# Interface edits in a nanobody against Exoprotein expression protein R

The surface covered by the nanobody (VHH) lay on Exoprotein expression protein R from Prosthecochloris. It comprised a β-strand, the loop leading into it and the flanking helices, and it mixed nonpolar side chains with acidic and basic ones. All structures and outcomes were computed, and none was measured in an experiment.

Target sequence, possibly a single domain of the protein: MKTILLIDDETDILLLLQRILENAGYNVMTAENGKIADRLLALHSFDLVITDIIMPEKDGMEVIFQLRQTSPGIKIIAISGGGKLAPEGYLKMAEIAGADAIIQKPFESSDLLTVVDDLLTS

Starting nanobody: QVQLVESGGGMVQPGGSLRLSCAASGFLFSAFAMSWVRRAPGKGPEWVSTISAITGDPYYADSVKGRFTISRDNAKNTLYLQMNSLKPEDTALYYCARPRPFNPGSMDFDYWGQGTQVTVSS

In silico complex, binder last:
């Protein structure tokens, strides 16, 4: 069974996406910010990290960069901003930091599930 | 089932131009960076160009800079390579490929097409 870390500062989005991913058969842990994500990464192993780019405390770009330095083989999906596009600079930095796939909001849950399945079975 | 199908190859005189296309299916095309790779007769594969998922930023091998232009149309799930000022050393089988992770210049790809032949007569 594959284990996913889901990082987003919007609690409603976290709960929604967690339910969707769990119903698809994944183990899911959630973090509301990069600091919480760091603690979970120190305590657990993950097959995939899904992170929103813009977050308080430690943004998703910083998380991606650190993961590529410490766990270069881990799969990473970066998600851009809620009902607004993330600033272009953040999206560019997330890609340079090494995300495997980029999904822009708004998106369908089926698009997320398609990318998750793709990355975890390739 | 991921499919990458290249087209647009052919024979051309030195100094001529060709435009290659790659039709993608079976995955969320807009979420991924895409690359062109070529294999000249009797040689190993060589990275040619990569285009980012987010901004469509292009990256090129030094041997093709200024002559080749990579582009994508996410609405049509299609990757393109415009090749101008073609030289005999550009003769190769050209492949559409999906890099993993995003790392321009890397030869780490999880899916490949069958290739389209480009021949530049000397």
């Amino acid at each position: 069974m594959k284990t996913i870390l889901l990082i987003d500062d919007e609690t409603d989005i976290l709960l929604l996406l967690q339910r969707i991913l769990e119903n698809a058969g994944y183990n899911v842990m959630t973090a509301e910010n990069g600091k919480i994500a760091d603690r979970l990464l120190a305590l657990h192993s993950f097959d995939l990290v899904i992170t929103d780019i813009i977050m308080p405390e430690k943004d998703g770009m910083e998380v991606i960069f650190q993961l590529r330095q410490t766990s270069p083989g881990i799969k990473i999906i970066a998600i851009s901003g809620g009902g607004k596009l993330a600033p272009e600079g953040y999206l560019k930095m997330a890609e340079i930091a090494g995300a495997d796939a980029i999904i822009q909001k708004p998106f369908e849950s089926s698009d997320l599930l398609t990318v998750v399945d793709d990355l975890l079975t390739s | 089932q991921v499919q990458l199908v290249e087209s647009g190859g052919g024979m051309v005189q030195p100094g001529g131009s060709l435009r290659l296309s790659c039709a993608a299916s079976g995955f969320l095309f807009s979420a991924f960076a895409m690359s062109w790779v070529r294999r000249a007769p009797g040689k190993g594969p060589e990275w040619v160009s990569t285009i980012s998922a987010i901004t469509g930023d292009p990256y090129y091998a030094d041997s093709v800079k200024g002559r080749f232009t990579i582009s994508r149309d996410n609405a049509k799930n299609t990757l393109y390579l415009q090749m101008n000022s073609l030289k005999p050393e550009d003769t190769a089988l050209y492949y559409c490929a999906r890099p993993r992770p995003f790392n321009p210049g890397s030869m780490d790809f999880d899916y490949w097409g069958q290739g389209t032949q480009v021949t530049v007569s000397s």

Residues were numbered sequentially along each chain, without an antibody numbering scheme. In the starting model, binder Ala31 in CDR1 formed a backbone-to-backbone hydrogen bond with target Ile102 on the strand. CDR2 lay along the helix bearing target Lys92 and Glu95, while in CDR3 binder Arg98 and Arg100 formed salt bridges with target Asp118 and Asp100, respectively. Each edit was made on the best design so far, called the parent, and compared with it.

## Round 1: F32L

F32L in CDR1 was predicted to be strongly deleterious and was discarded. Binder Phe32 had rested against target Ala101 and Leu119, where the strand met a helix. The leucine variant could not be placed reliably on the target, so its contacts were unknown. The smaller, branched side chain may have been unable to fill the space of the ring.

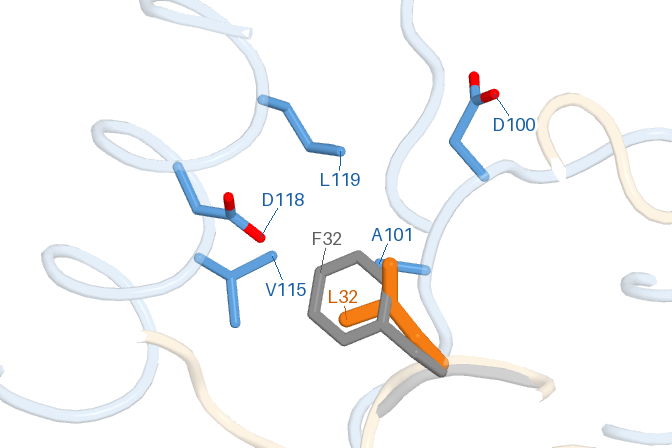
F32L, with the old side chain in gray, the new one in orange, and target Asp100, Ala101, Val115, Asp118 and Leu119 in blue. Only one of the repeated predictions is pictured each time, with dashes for its possible hydrogen bonds; only those that persist from model to model count as bonds in the text.

## Round 2: I54G

The CDR2 edit I54G scored below the parent and was not kept. Binder Ile54 had packed against target Leu91 and Ile102, whereas glycine only grazed target Gln104. A new contact between binder Asp57 and target Lys92 apparently did not make up for uncovering this nonpolar patch.

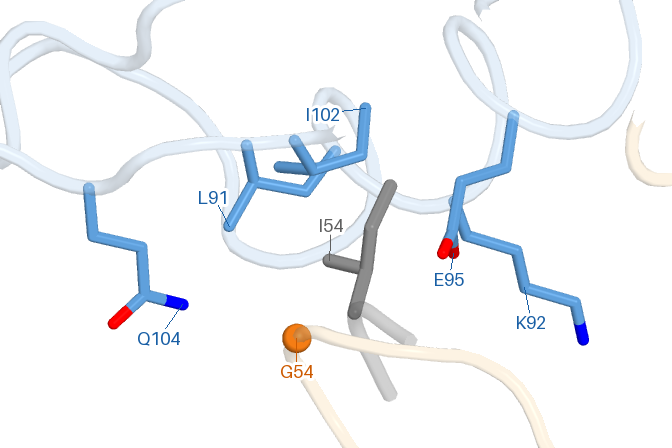
I54G with target Leu91, Lys92, Glu95, Ile102 and Gln104.

## Round 3: F102R

F102R in CDR3 was computed to be unfavorable, leaving the parent unchanged. Binder Phe102 had leaned on target Glu95. Arginine instead hydrogen-bonded to the backbone of target Pro72 and approached target Arg68, while binder Asp57 gained packing against target Lys92. Repulsion between the arginines and loss of the aromatic contact may have outweighed these gains.

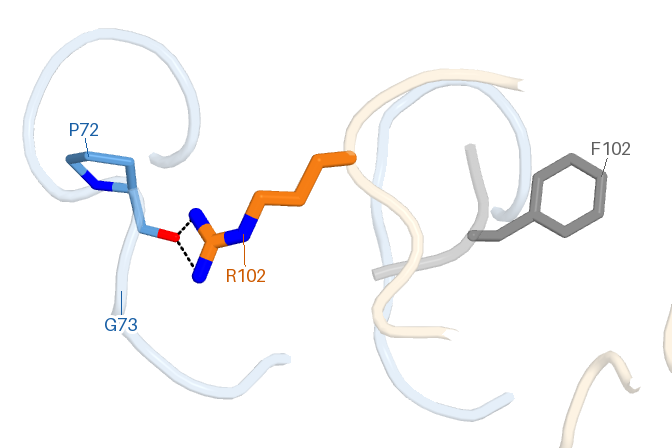
F102R with target Pro72 and Gly73, the old binder superimposed on the new pose.

## Round 4: S52L

S52L in CDR2 was expected to enhance affinity, and the variant became the parent. Binder Ser52 had scarcely reached target Glu95, but leucine lay against both target Lys92 and Glu95. These charged residues carry methylene groups that can support nonpolar packing, which probably explained the gain, even though binder Phe102 lost its contact with target Glu95.

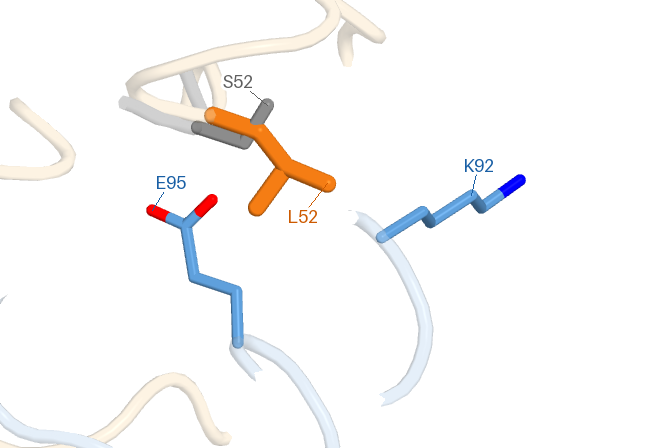
S52L with target Lys92 and Glu95.

## Round 5: I54S

I54S in CDR2 was predicted to be beneficial and was carried forward with S52L. Binder Ile54 had contacted target Leu91, Ile102 and Gln104. Serine touched target Leu91 and Lys92 and hydrogen-bonded to target Glu95 through both backbone and side chain. Binder Ala53 also settled against target Ile102, and binder Phe102 returned to target Glu95. A small hydroxyl side chain seemed able to engage the carboxylate while preserving some packing.

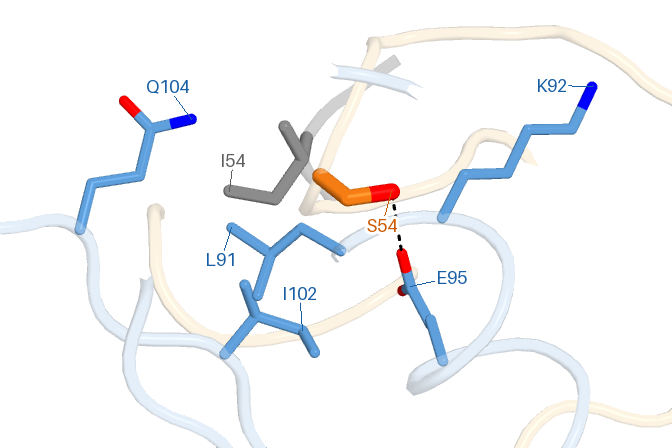
I54S with target Leu91, Lys92, Glu95, Ile102 and Gln104.

## Round 6: F27Y

In CDR1, F27Y was predicted to be roughly neutral and was not adopted. Either ring only brushed target Asp118, and the added hydroxyl found no partner on the target. Binder Phe32 gained a contact with target Val115, without evident benefit.

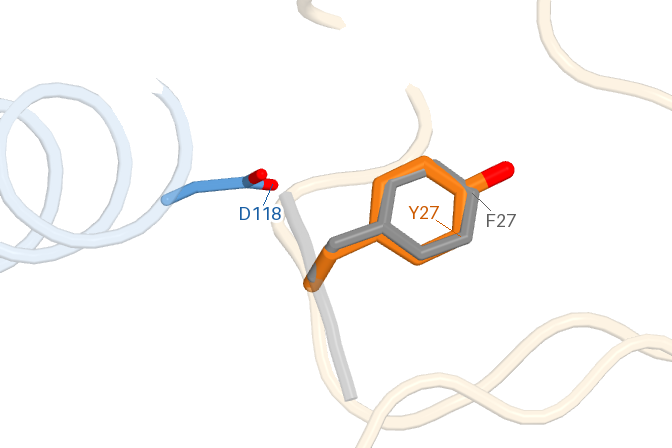
F27Y with target Asp118.

## Round 7: L28R

L28R in CDR1 scored far below the parent and was rejected. Binder Leu28 had sat against target Asp111 and Val115. Arginine kept both contacts and added a salt bridge to that aspartate, so the contacts did not explain the result. One possibility was the cost of stripping water from a charged group beside the nonpolar valine.

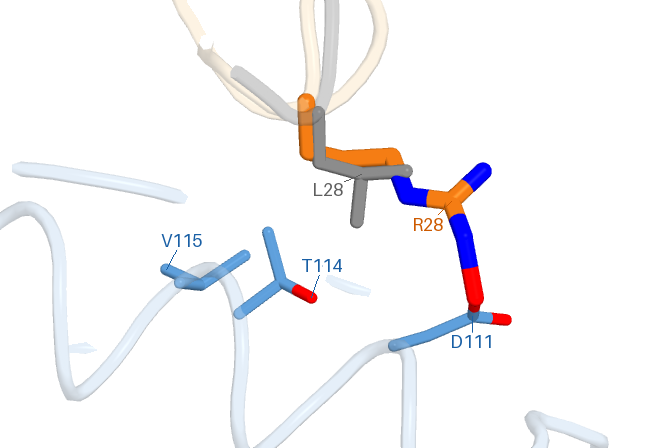
L28R with target Asp111, Thr114 and Val115.

## Round 8: R100D

The CDR3 edit R100D was computed to be highly unfavorable and was dropped. In the parent, binder Arg100 lay near the like charge of target Lys75, yet reversing its charge left no dependable model of the complex. Target Asp100, which had paired with this arginine in the starting design, may have repelled the new aspartate.

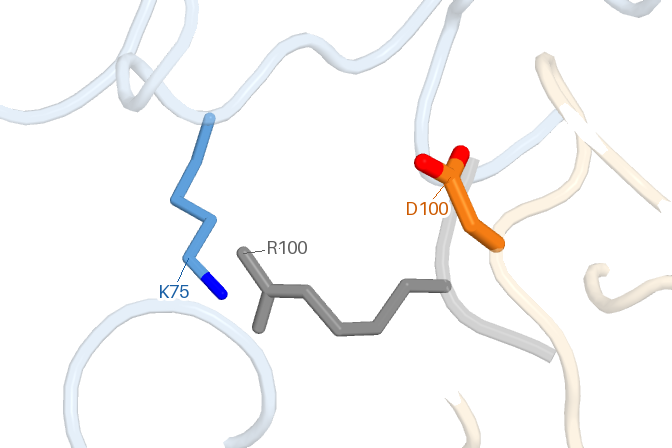
R100D with target Lys75, the variant superimposed on the earlier design's pose.

## Round 9: S54G

S54G in CDR2 was expected to reduce affinity, so serine stayed. Glycine preserved the backbone hydrogen bond to target Glu95 but lost the side-chain bond and the packing against target Leu91 and Lys92. Together with round 2, this suggested that serine contributed through its own interactions, beyond simply removing the bulk of isoleucine.

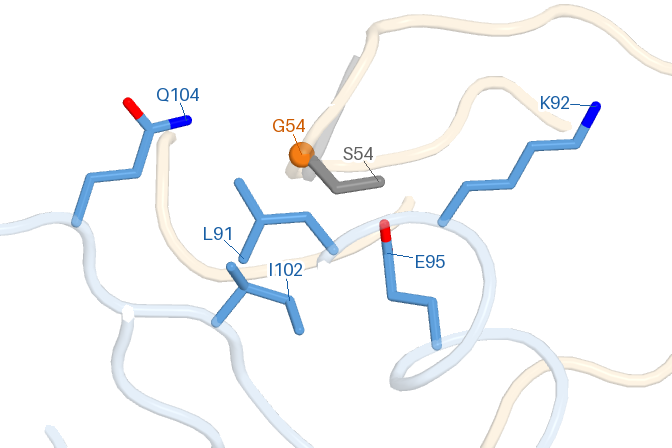
S54G with target Leu91, Lys92, Glu95, Ile102 and Gln104.

## Round 10: F32L

On the parent carrying S52L+I54S, the CDR1 edit F32L was predicted to be deleterious and was not retained. Binder Phe32 had packed against target Ala101 and Leu119, whereas leucine made only glancing contact with target Glu95, Asp100, Ala101 and Asp118. Although binder Ser54 picked up target Ile102, a smaller nonpolar side chain again appeared a poor substitute for the ring.

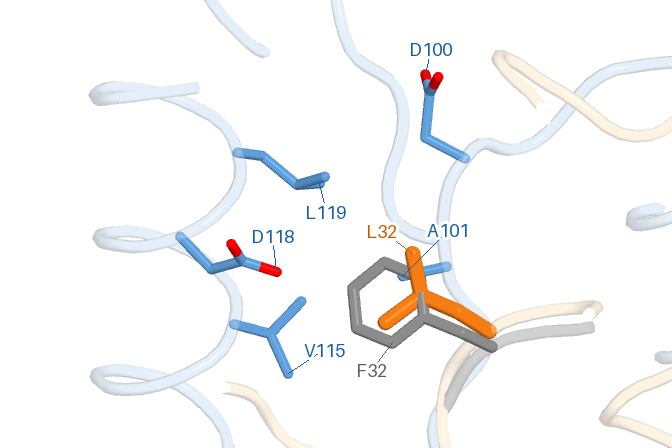
F32L with target Asp100, Ala101, Val115, Asp118 and Leu119.

## Round 11: L52S

The CDR2 reversion L52S scored below the parent, and leucine was kept. Its packing against target Lys92 and Glu95 shrank to a faint contact between serine and the glutamate, and binder Asp57 no longer packed against the lysine. Meanwhile, binder Arg100 gained a hydrogen bond to the backbone of target Gly73, packing against target Lys75 and a salt bridge with target Asp100. Covering the helix seemed to matter more than these additions.

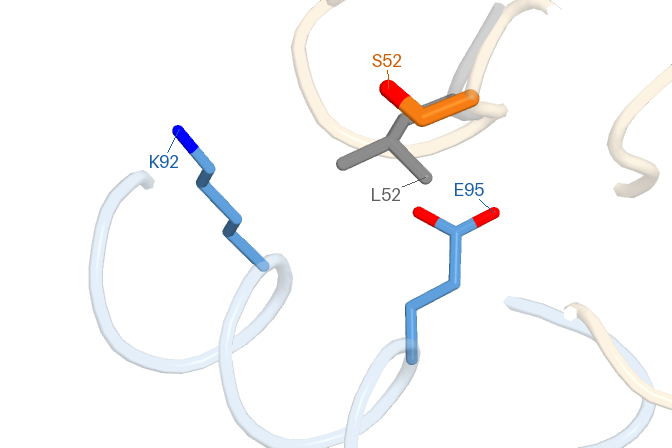
L52S with target Lys92 and Glu95.

## Round 12: A53N

A53N in CDR2 was expected to reduce affinity greatly and was discarded. Like alanine, asparagine made a backbone hydrogen bond to target Glu95 and touched target Ile102. Only the contact between binder Ser54 and target Lys92 disappeared, which did not account for so large an effect. The larger, polar amide may have fitted this site poorly.

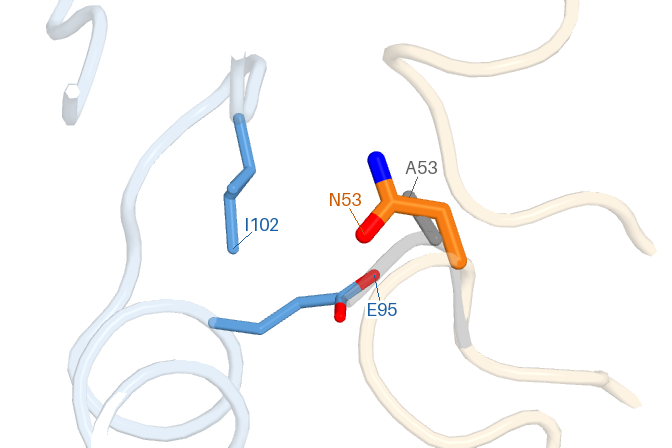
A53N with target Glu95 and Ile102.

## Round 13: N103Q

N103Q in CDR3 scored above the parent, and S52L+I54S+N103Q became the new parent. Neither asparagine nor glutamine made persistent contact with the target. Binder Ser54 lost its packing against target Lys92, as did binder Phe102 against target Glu95. The contacts left the gain unexplained, although an indirect effect on loop conformation was possible.

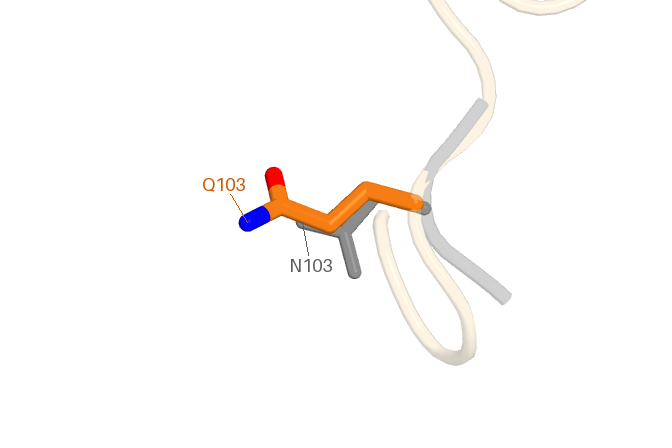
N103Q, with no target residue near enough to be drawn.

## Round 14: F32R

F32R in CDR1 was computed to be unfavorable and was not kept. Binder Phe32 had nestled among target Asp100, Ala101, Val115 and Leu119. Arginine still touched target Ala101, hydrogen-bonded to the backbone of target Asp100 and formed a salt bridge with target Asp118. These polar interactions apparently could not replace the lost packing against the valine and leucine.

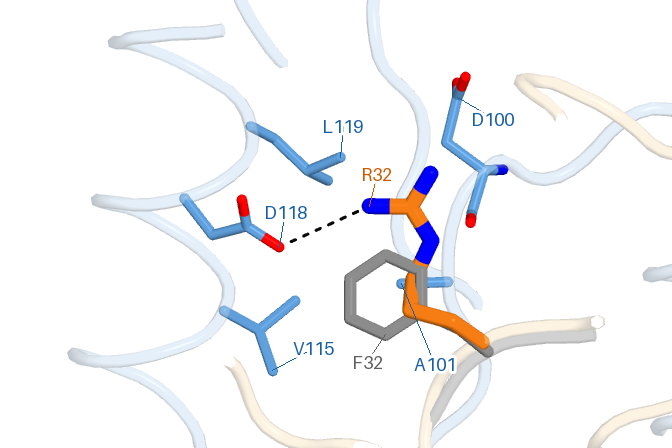
F32R with target Asp100, Ala101, Val115, Asp118 and Leu119.

## Round 15: S54G

With N103Q present, the CDR2 edit S54G was predicted to be deleterious, and the parent stood. Glycine retained the backbone hydrogen bonds to target Glu95 and Gln104. It lacked serine's side-chain bond to the glutamate and its packing against target Leu91 and Ile102. As in round 9, the missing side chain was the likely cause, perhaps along with greater loop flexibility.

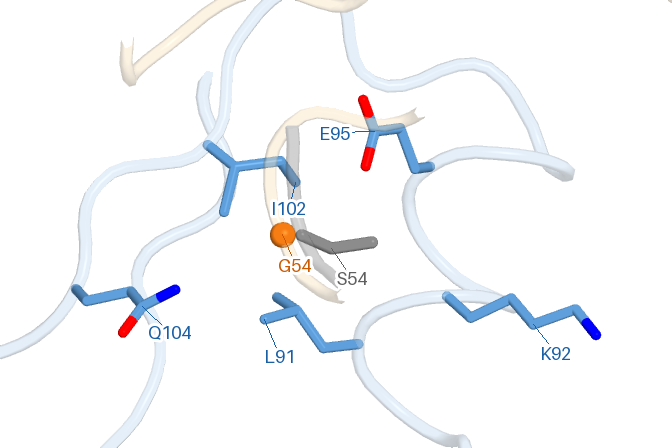
S54G with target Leu91, Lys92, Glu95, Ile102 and Gln104.

## Final design: S52L+I54S+N103Q

The best design overall carried S52L+I54S+N103Q. It scored far above the starting nanobody, and its interface was predicted with confidence.

Final nanobody: QVQLVESGGGMVQPGGSLRLSCAASGFLFSAFAMSWVRRAPGKGPEWVSTILASTGDPYYADSVKGRFTISRDNAKNTLYLQMNSLKPEDTALYYCARPRPFQPGSMDFDYWGQGTQVTVSS

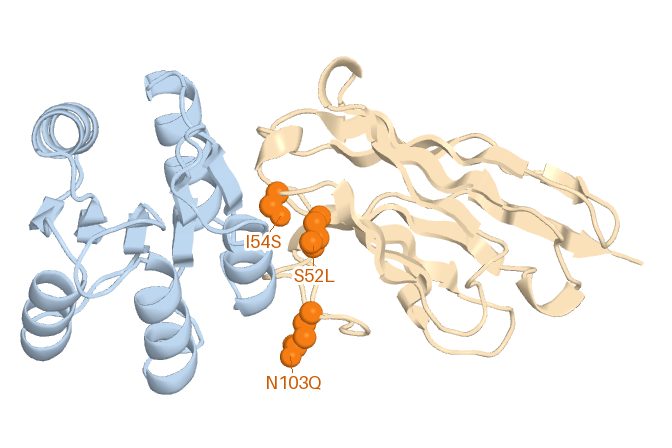
The whole final complex, with the target in pale blue, the binder in pale orange and the side chains changed by S52L+I54S+N103Q as orange spheres.

In CDR1, the predictions favored nonpolar side chains: binder Phe32 against target Ala101, Val115 and Leu119, and binder Leu28 against target Asp111 and Val115. In CDR2, they favored binder Leu52 across target Lys92 and Glu95, a small alanine at position 53, and a serine at position 54 able to hydrogen-bond to that glutamate. In CDR3, they preferred binder Arg100, Phe102 and Gln103 to the alternatives tried, for less certain reasons. The backbone bond from binder Ala31 to target Ile102 and the salt bridges from binder Asp57 and Arg98 to target Lys92 and Asp118 appeared in both the starting and final models, but those binder positions were never edited.

The predictions disfavored leucine at binder position 32, serine at 52, asparagine at 53, glycine at 54 and aspartate at 100. They also argued against trading nonpolar packing for arginine at binder positions 28, 32 and 102, even where it offered a new salt bridge or hydrogen bond.